Researcher: The target is an iron-sulfur cluster biosynthesis family protein from Amphibacillus: MKLIIDSQATARLKSYQTEAKPYLLLYFDSSGCQCTVTGTPTLRFTAKVEKSYHIVEQANFCVYISDFDQMFFEDVVELKDLAYGFKLTSPSGLLNPMIPNQHLLNENEKVVKANEKI

The starting design is an 87-residue minibinder: SYFVFRVANTARLALLVLQKLKAAGPSEFARFMIRVIRRAVVQLERDVKRIEEEGIQEEDEEAAAADRRMLEQAKENIRRTKYLLNN

The two are predicted to dock like this:
């Protein structure tokens, strides 16, 4: 599996990257859905690489994907820079029309979801 | 529109996941996911019918053309998914 990141997206991601969260995680976000095929492919920085993670080939970043989430992606995925975020595409079409900049700046996405539990 | 995008994206994922499940062969997980996919197809067909009945609402012609392409792709992916579910 390979992630292509254009030069402008690479530069912006490097500006967001921190020592605390140096790794990229490619994942399928189903938090707004009740079934597993209605989620959204997306990307974030993460602090920890889990045992179940697989390496995604990328020239400029250490990129990972969980064993489970691999089923929601094709072998090649591309991230492109946008004015207000990032666009994720594949040979089969558009995966995510815009990943907000906030999403790549905020590890707390998982903590916020956990705090919203009953 | 974002709704048309979500319908097209779900149809693409249903087909992709089903193709991978068929390649991996029978398992408890595959049977579970096939049930999930069957339910998703039912909802996708309702959503496509709703889009066709209401019509594409985008005033911008470029956005309307994109929605039409996504809708046609969704219909093709639904058709292919149903074929694989039954064969």
């Amino acid at each position: 599996m390979k992630l292509i990141i254009d030069s402008q997206a690479t530069a912006r991601l490097k500006s967001y990257q921190t020592e605390a969260k140096p790794y990229l995680l490619l994942y399928f976000d189903s938090s707004g859905c009740q079934c597993t095929v209605t989620g959204t492919p997306t990307l974030r920085f993460t602090a920890k690489v889990e045992k179940s993670y697989h390496i995604v080939e990328q020239a400029n970043f250490c990129v990972y994907i969980s064993d489970f989430d691999q089923m929601f992606f094709e072998d090649v995925v591309e991230l492109k820079d946008l004015a207000y975020g990032f666009k994720l595409t594949s040979p089969s079409g558009l995966l995510n029309p815009m990943i907000p900049n906030q999403h790549l700046l905020n590890e707390n996405e998982k903590v916020v979801k956990a705090n919203e539990k009953i | 529109s974002y709704f048309v995008f979500r319908v097209a994206n779900t149809a693409r994922l249903a087909l992709l996941v089903l193709q991978k499940l068929k390649a991996a062969g029978p398992s408890e997980f595959a049977r579970f996911m096939i049930r999930v996919i069957r339910r998703a197809v039912v909802q996708l067909e309702r959503d496509v019918k709703r889009i066709e009945e209401e019509g594409i609402q985008e005033e911008d012609e470029e956005a309307a053309a994109a929605d039409r392409r996504m809708l046609e792709q969704a219909k093709e992916n639904i058709r292919r998914t149903k074929y694989l579910l039954n064969n």

Where do they meet?

Modeller: The binder's first helix crosses a largely hydrophobic surface. Its F5 rests on target L94, L95 and P97, T10 on target T38, and R12 on target S92 and L95. Binder L13, L16 and V17 gather around target F72, while K20 hydrogen-bonds to the target backbone. From the second helix, F29 meets target F68 and M71, and V36 meets target C35. All structures and outcomes here are model predictions, untested by experiment.

Researcher: Call the best design so far the parent. What does L13E/K20N do to it?

Modeller: The predicted effect is strongly negative. In the parent, L13 nestles against target F28, V37 and F72, and K20 bonds to the backbone of target Q70 and F73. The variant cannot be placed confidently. Burying a charge and shortening the lysine's reach could both be costly.

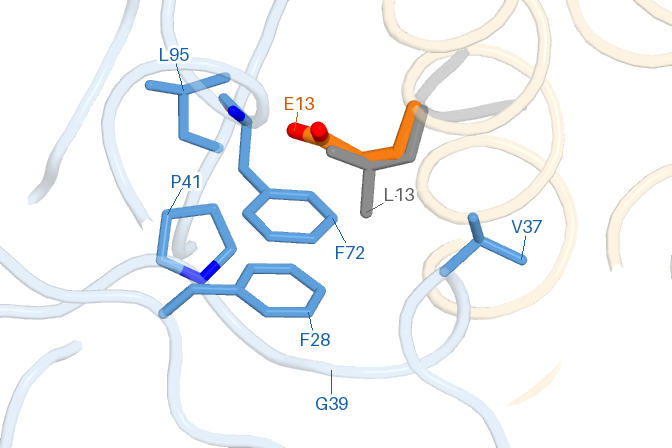
L13E, laid onto the parent's pose, with the old side chain gray, the new one orange and target residues, including F28, V37 and F72, blue. In every panel, a dashed line is a polar contact in that particular model; only those that persist from model to model count as bonds in the text.

Researcher: And T10L/R12M, on the same helix?

Modeller: This design underperforms badly in silico. No reliable pose shows what becomes of the contacts with target T38, S92 and L95. Both mutations add hydrophobic character, but their effects cannot be separated.

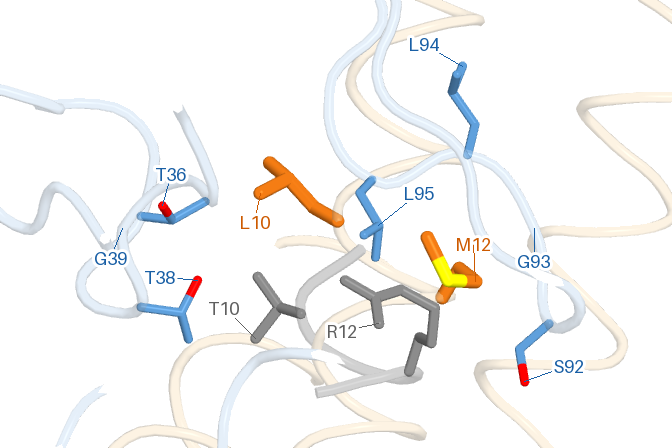
T10L/R12M near target T38, S92 and L95.

Researcher: What about F5I/T10W?

Modeller: The modelled interaction gets much weaker, and the binder's placement becomes uncertain. Isoleucine removes the ring lying on target L94, L95 and P97, while tryptophan may crowd the loop at target T38. Either could be responsible.

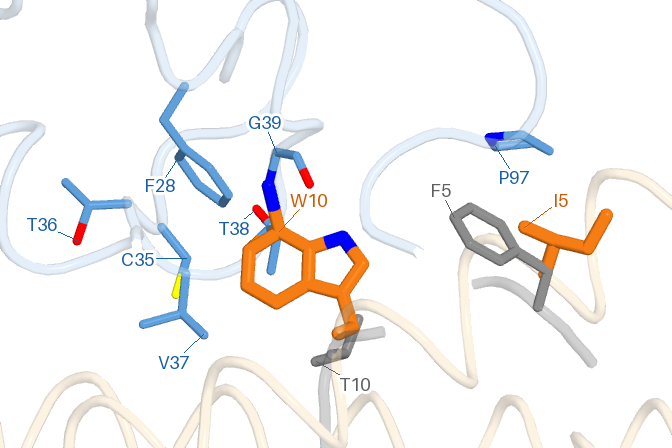
F5I/T10W near target V37, T38 and P97.

Researcher: How does F5W fare?

Modeller: It far outperforms the parent in silico and is carried forward. Tryptophan keeps the packing against target L94 and P97 and adds a hydrogen bond to the L94 backbone. Its indole offers both a broad face and an NH donor, which phenylalanine lacks, and that combination probably suits this strand.

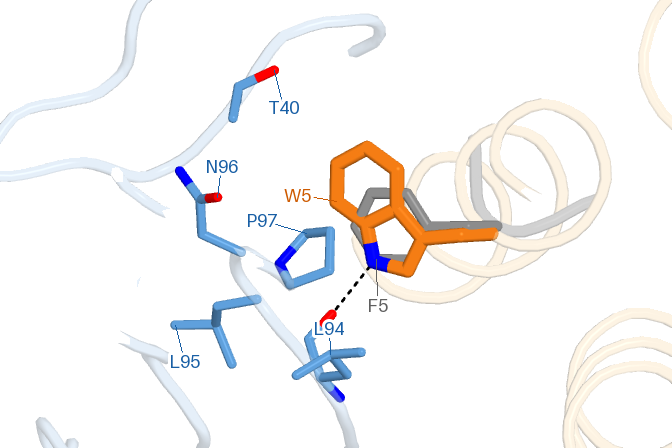
F5W beside target L94, L95 and P97.

Researcher: On the second helix, what does F29M do?

Modeller: It is expected to hurt. Phenylalanine touches both F68 and M71 on the target helix, whereas methionine retains only M71. A flat ring seems to span that pair better than a flexible chain.

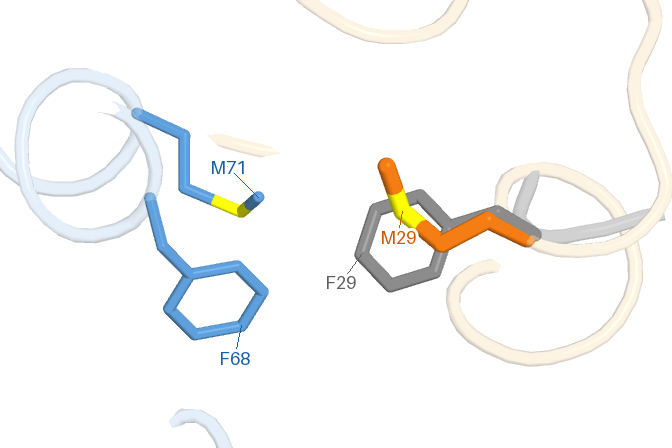
F29M beside target F68 and M71.

Researcher: And W5I/F29I?

Modeller: The predicted effect is negative, and large. The parent's rings engage target L94 and P97 at one end of the site and F68 and M71 at the other. With two isoleucines, no dependable arrangement emerges. Losing aromatic surface and the indole hydrogen bond is a plausible cause.

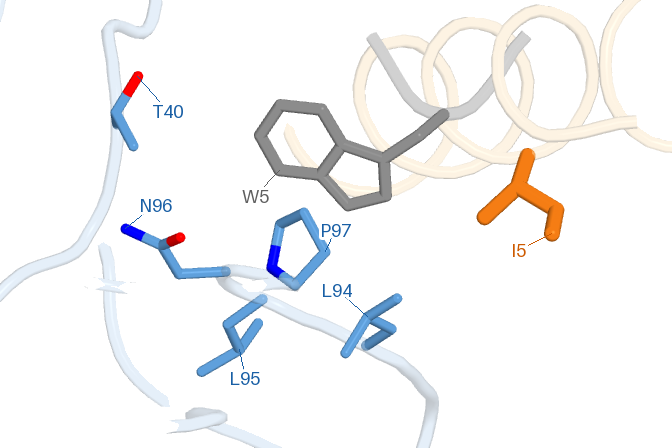
W5I near target L94, L95 and P97.

Researcher: What happens with T10F/R12H?

Modeller: In silico it underperforms by a wide margin. Binder T10 only grazes target V37 and T38, and R12 lies along target S92 and L95. Phenylalanine may be too bulky or histidine too short, but the variant has no trustworthy pose to judge from.

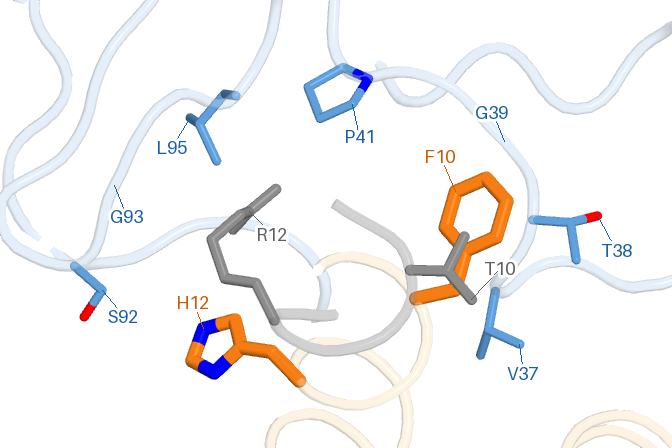
T10F/R12H near target V37, T38, S92 and L95.

Researcher: How about R12A/L13E?

Modeller: That pair is expected to hurt severely, leaving the complex unresolved. Alanine removes most of the side chain that meets target S92 and L95, and glutamate again brings charge to target F28, V37 and F72. Both designs containing L13E fare poorly, though neither isolates it.

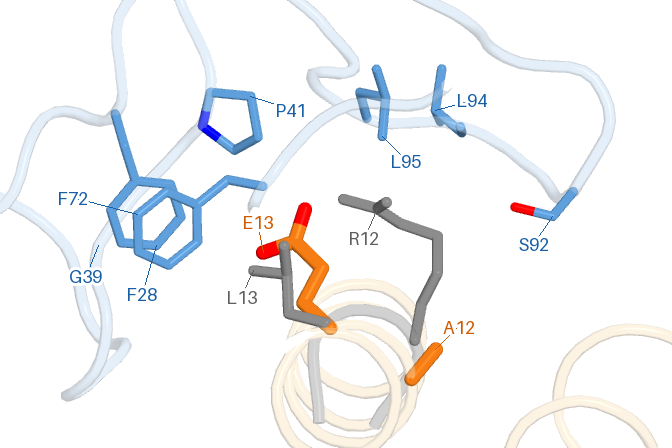
R12A/L13E near target F28, F72, S92 and L95.

Researcher: What does I34T/A40S do on the second helix?

Modeller: The predicted effect is neutral, so the parent stays. Binder position 34 has no steady target contact either way. S40 turns a glancing contact into a hydrogen bond to the target V37 backbone and also meets target T36. However, binder L13 and V17 lose packing against target V37, and V17 against target M71, which may offset the gain.

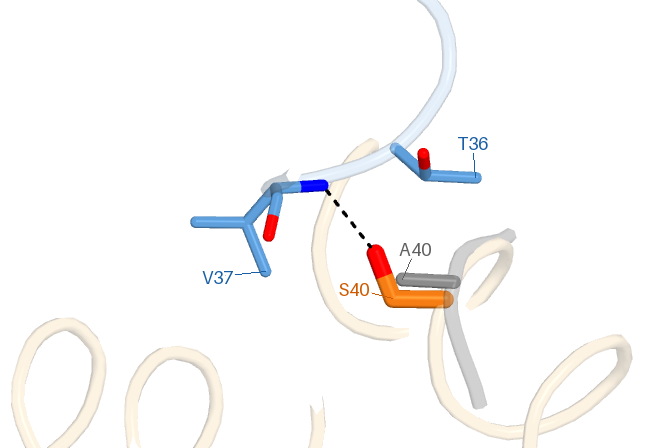
A40S beside target T36 and V37.

Researcher: And A14S/F32A?

Modeller: The modelled interaction gets stronger, and this design becomes the parent. Position 14, on the first helix, skims target V37 before and after. On the second helix, alanine gives up most of F32's contact with target C35. These contacts do not explain the improvement, and neither mutation can be credited alone.

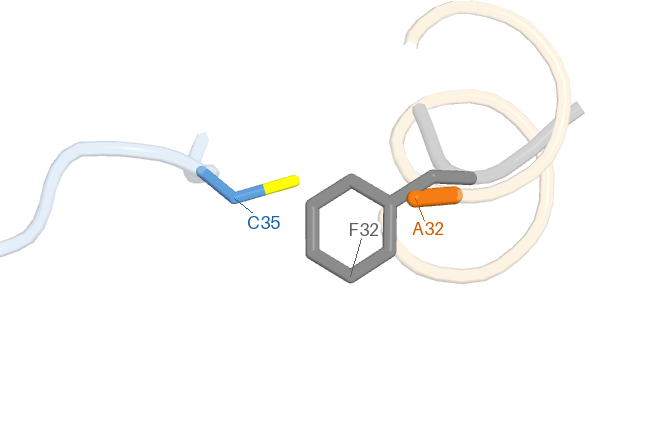
F32A beside target C35.

Researcher: What comes of K20F/F29Q?

Modeller: A strongly negative predicted effect, with no convincing placement. Phenylalanine cannot replace lysine's hydrogen bonds to the backbone of target Q70 and F73, and glutamine puts a polar group where a ring covers target F68 and M71. Each plausibly mismatches its surroundings.

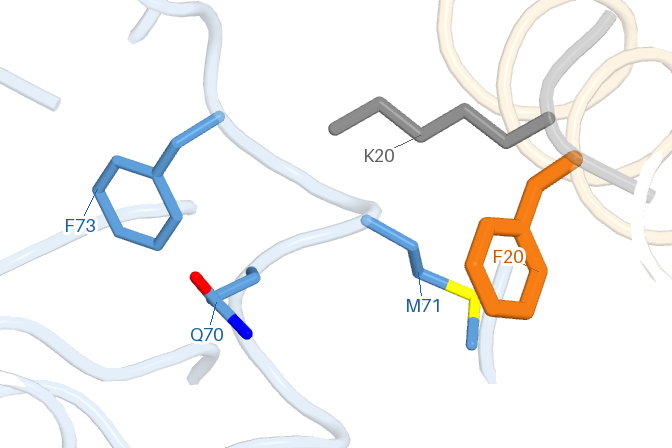
K20F near target Q70, M71 and F73.

Researcher: How does T10I/V36A compare?

Modeller: It outperforms the parent in silico and replaces it. I10 settles against target T38, which threonine only brushes. A36 has less contact than valine with target C35 and T36, while binder I37 gains packing against target V37. The smaller side chain may let the second helix sit more comfortably on this loop, though the pair does not establish that.

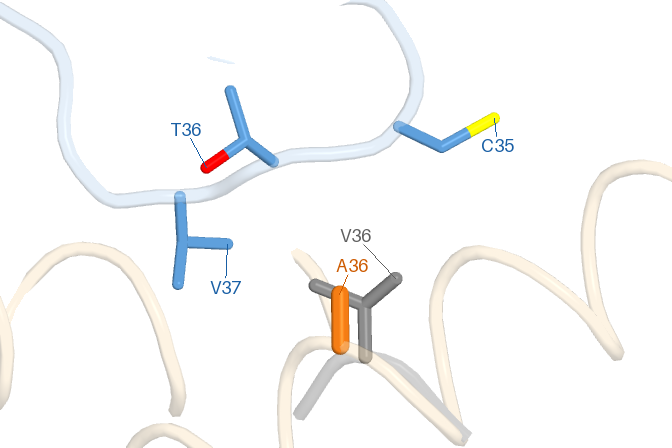
V36A beside target C35, T36 and V37.

Researcher: What about R12S/A32N?

Modeller: The modelled interaction becomes far weaker. Serine loses target L95 and scarcely reaches S92, while N32 has no steady hold on the target. Binder R6 gains a bond to the target T38 backbone, but W5 loses target L95, L13 loses target V37, and N9 loses its bond to the target G39 backbone. The disturbance appears to spread along the first helix.

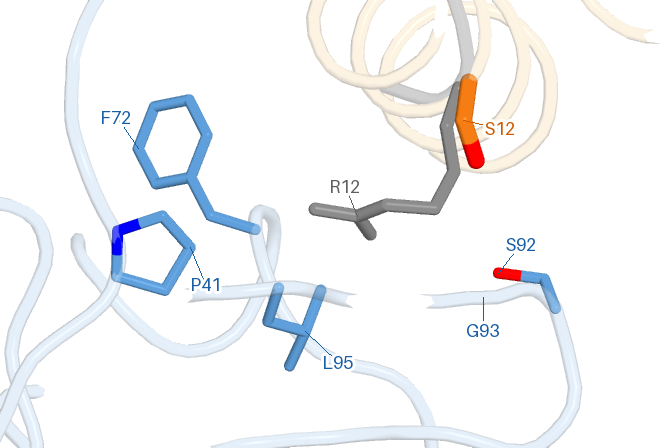
R12S near target S92, G93 and L95.

Researcher: And the reversion I10T, alone?

Modeller: It performs about the same in silico, and the parent keeps I10. Threonine returns to light contact with target V37 and T38, and binder M33 loses target T36. Isoleucine's extra packing therefore seems to matter little, which points to V36A as the likelier source of the earlier gain.

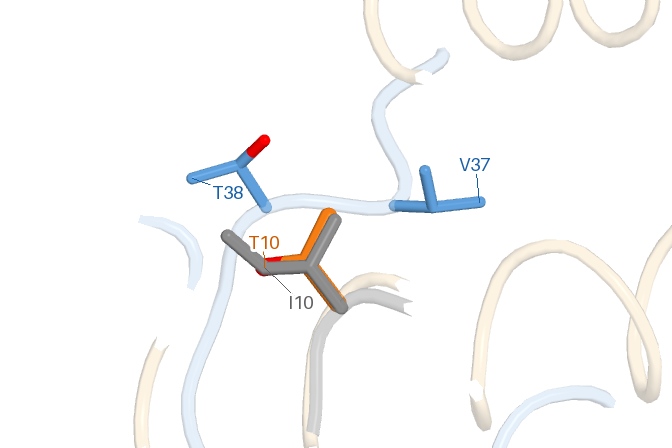
I10T beside target V37 and T38.

Researcher: What does N9I/L13I do on the first helix?

Modeller: Its predicted effect is negative. I13 keeps leucine's partners, but I9 trades the hydrogen bond to target G39 for packing against target L95. Binder R12 loses L95 and M33 loses target F72, despite new contacts from W5 to target N96 and from R6 to target T38 and T40. The lost backbone bond may matter, as may the altered branching at position 13.

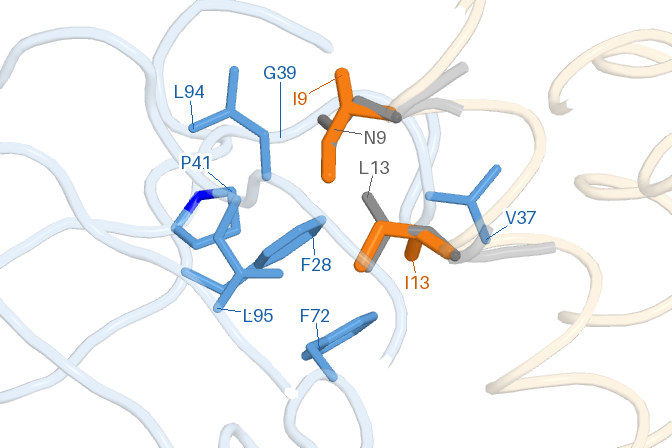
N9I/L13I near target F28, G39, F72 and L95.

Researcher: And I10T/L13N?

Modeller: This design underperforms heavily in silico. N13 still meets target F28 and V37, even bonding to the V37 backbone, but loses target F72, as does binder M33. New hydrogen bonds from binder R6 and R12 do not compensate. Since I10T alone changes little, L13N is the likely cause, suggesting that this patch needs a nonpolar side chain.

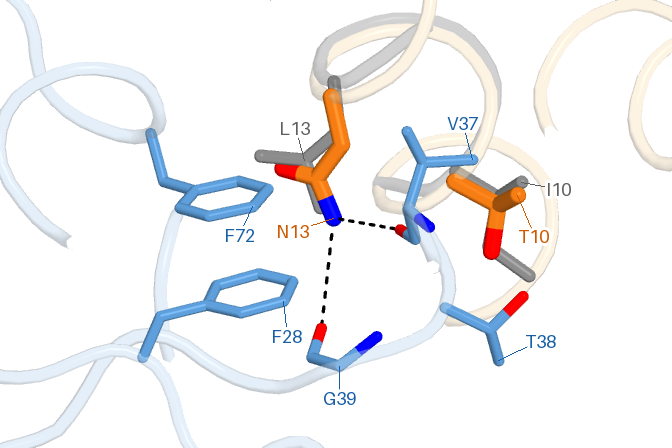
I10T/L13N near target F28, V37, T38 and F72.

Researcher: How does R12I fare?

Modeller: It is expected to hurt greatly. Isoleucine touches target S92 and G93 but misses L95. Binder L16 loses target F72 and F73, and N9 loses its bond to target G39, although R6 gains one to target T38. Arginine's listed contacts are all packing, yet the long, nonpolar methionine also appears in a poor design, so both reach and the charged tip may contribute.

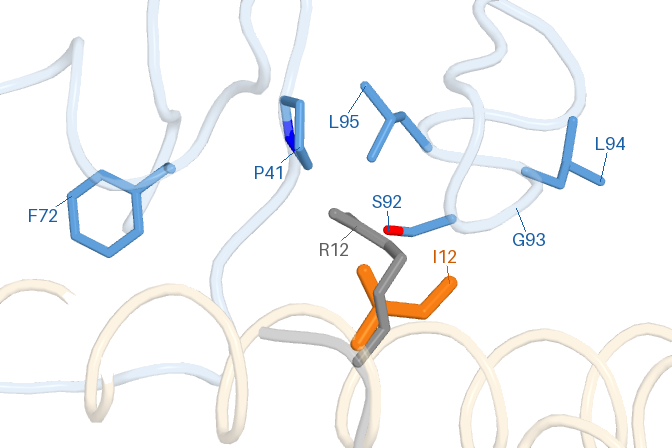
R12I near target S92, G93 and L95.

Researcher: What about I34T by itself?

Modeller: The modelled interaction is essentially unchanged, and the mutation is not kept. Neither side chain contacts the target steadily, which probably explains the tolerance, although neighbouring M33 loses its contact with target F72.

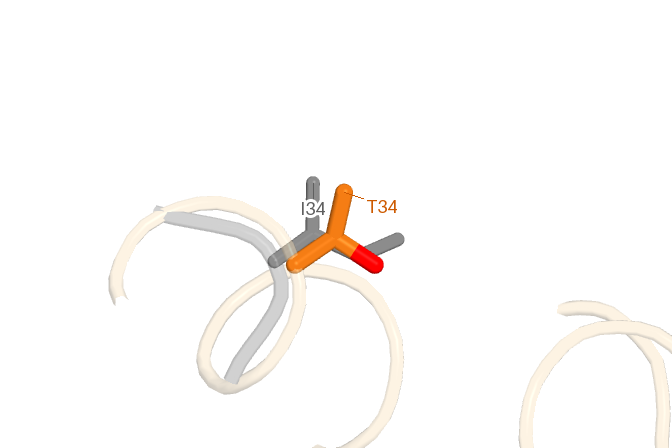
I34T, with no target residue close enough to draw.

Researcher: And A32L?

Modeller: It is expected neither to help nor to hurt, so A32 stays. Leucine restores packing against target C35 without evident benefit. That contact alone thus seems not to decide the outcome at this position.

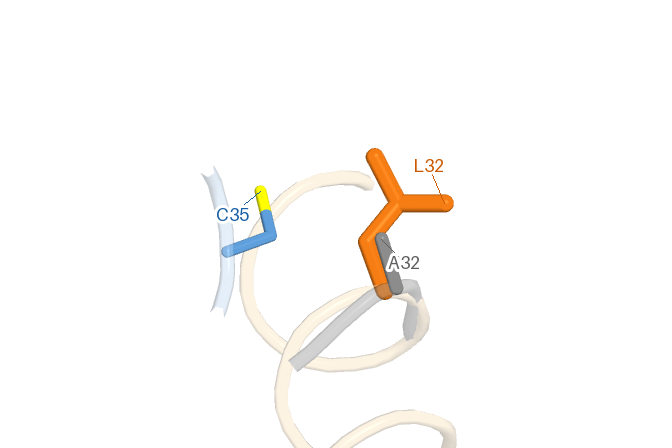
A32L beside target C35.

Researcher: Which design is best overall?

Modeller: The one carrying F5W/T10I/A14S/F32A/V36A. It far outperforms the start in silico, and its interface is predicted with confidence. Its sequence is: SYFVWRVANIARLSLLVLQKLKAAGPSEFARAMIRAIRRAVVQLERDVKRIEEEGIQEEDEEAAAADRRMLEQAKENIRRTKYLLNN

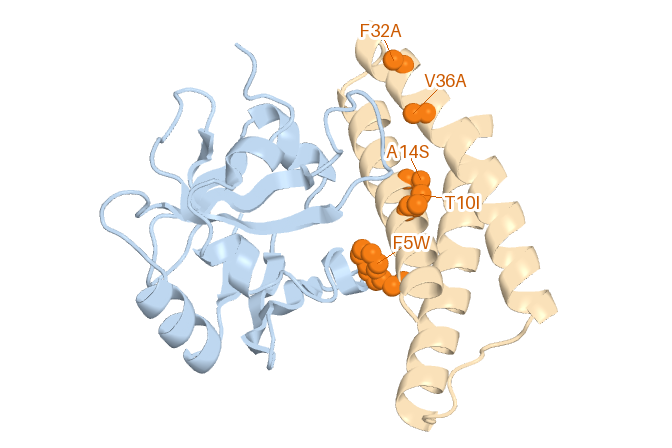
The final complex, with the target pale blue, the binder pale orange and side chains that differ from the start as orange spheres.

Researcher: So what does this target want from a binder?

Modeller: The predictions favor a hydrophobic centre flanked by hydrogen bonds to the target backbone. At the centre, binder L13 covers target F28, V37 and F72, with L16, V17 and M33 also against F72. Aromatic rings suit the two ends. Tryptophan at position 5, the clearest single gain, both packs and bonds at target L94, and phenylalanine at 29 spans target F68 and M71. Arginine is favored at 12, against target S92 and L95. The backbone bonds from N9 and K20 also look worth keeping, though those residues change only in paired mutations.

Facing the target loop from C35 to T38, a small residue appears preferable at binder position 36. There is more freedom at 10, which accepts threonine or isoleucine, at 32, which accepts alanine or leucine, and at 34. The predictions argue against polar or charged residues at 13, replacing R12, and giving up the rings at 5 and 29. They also suggest judging a new contact by what it displaces, since added hydrogen bonds bring no gain in the designs that lose central packing.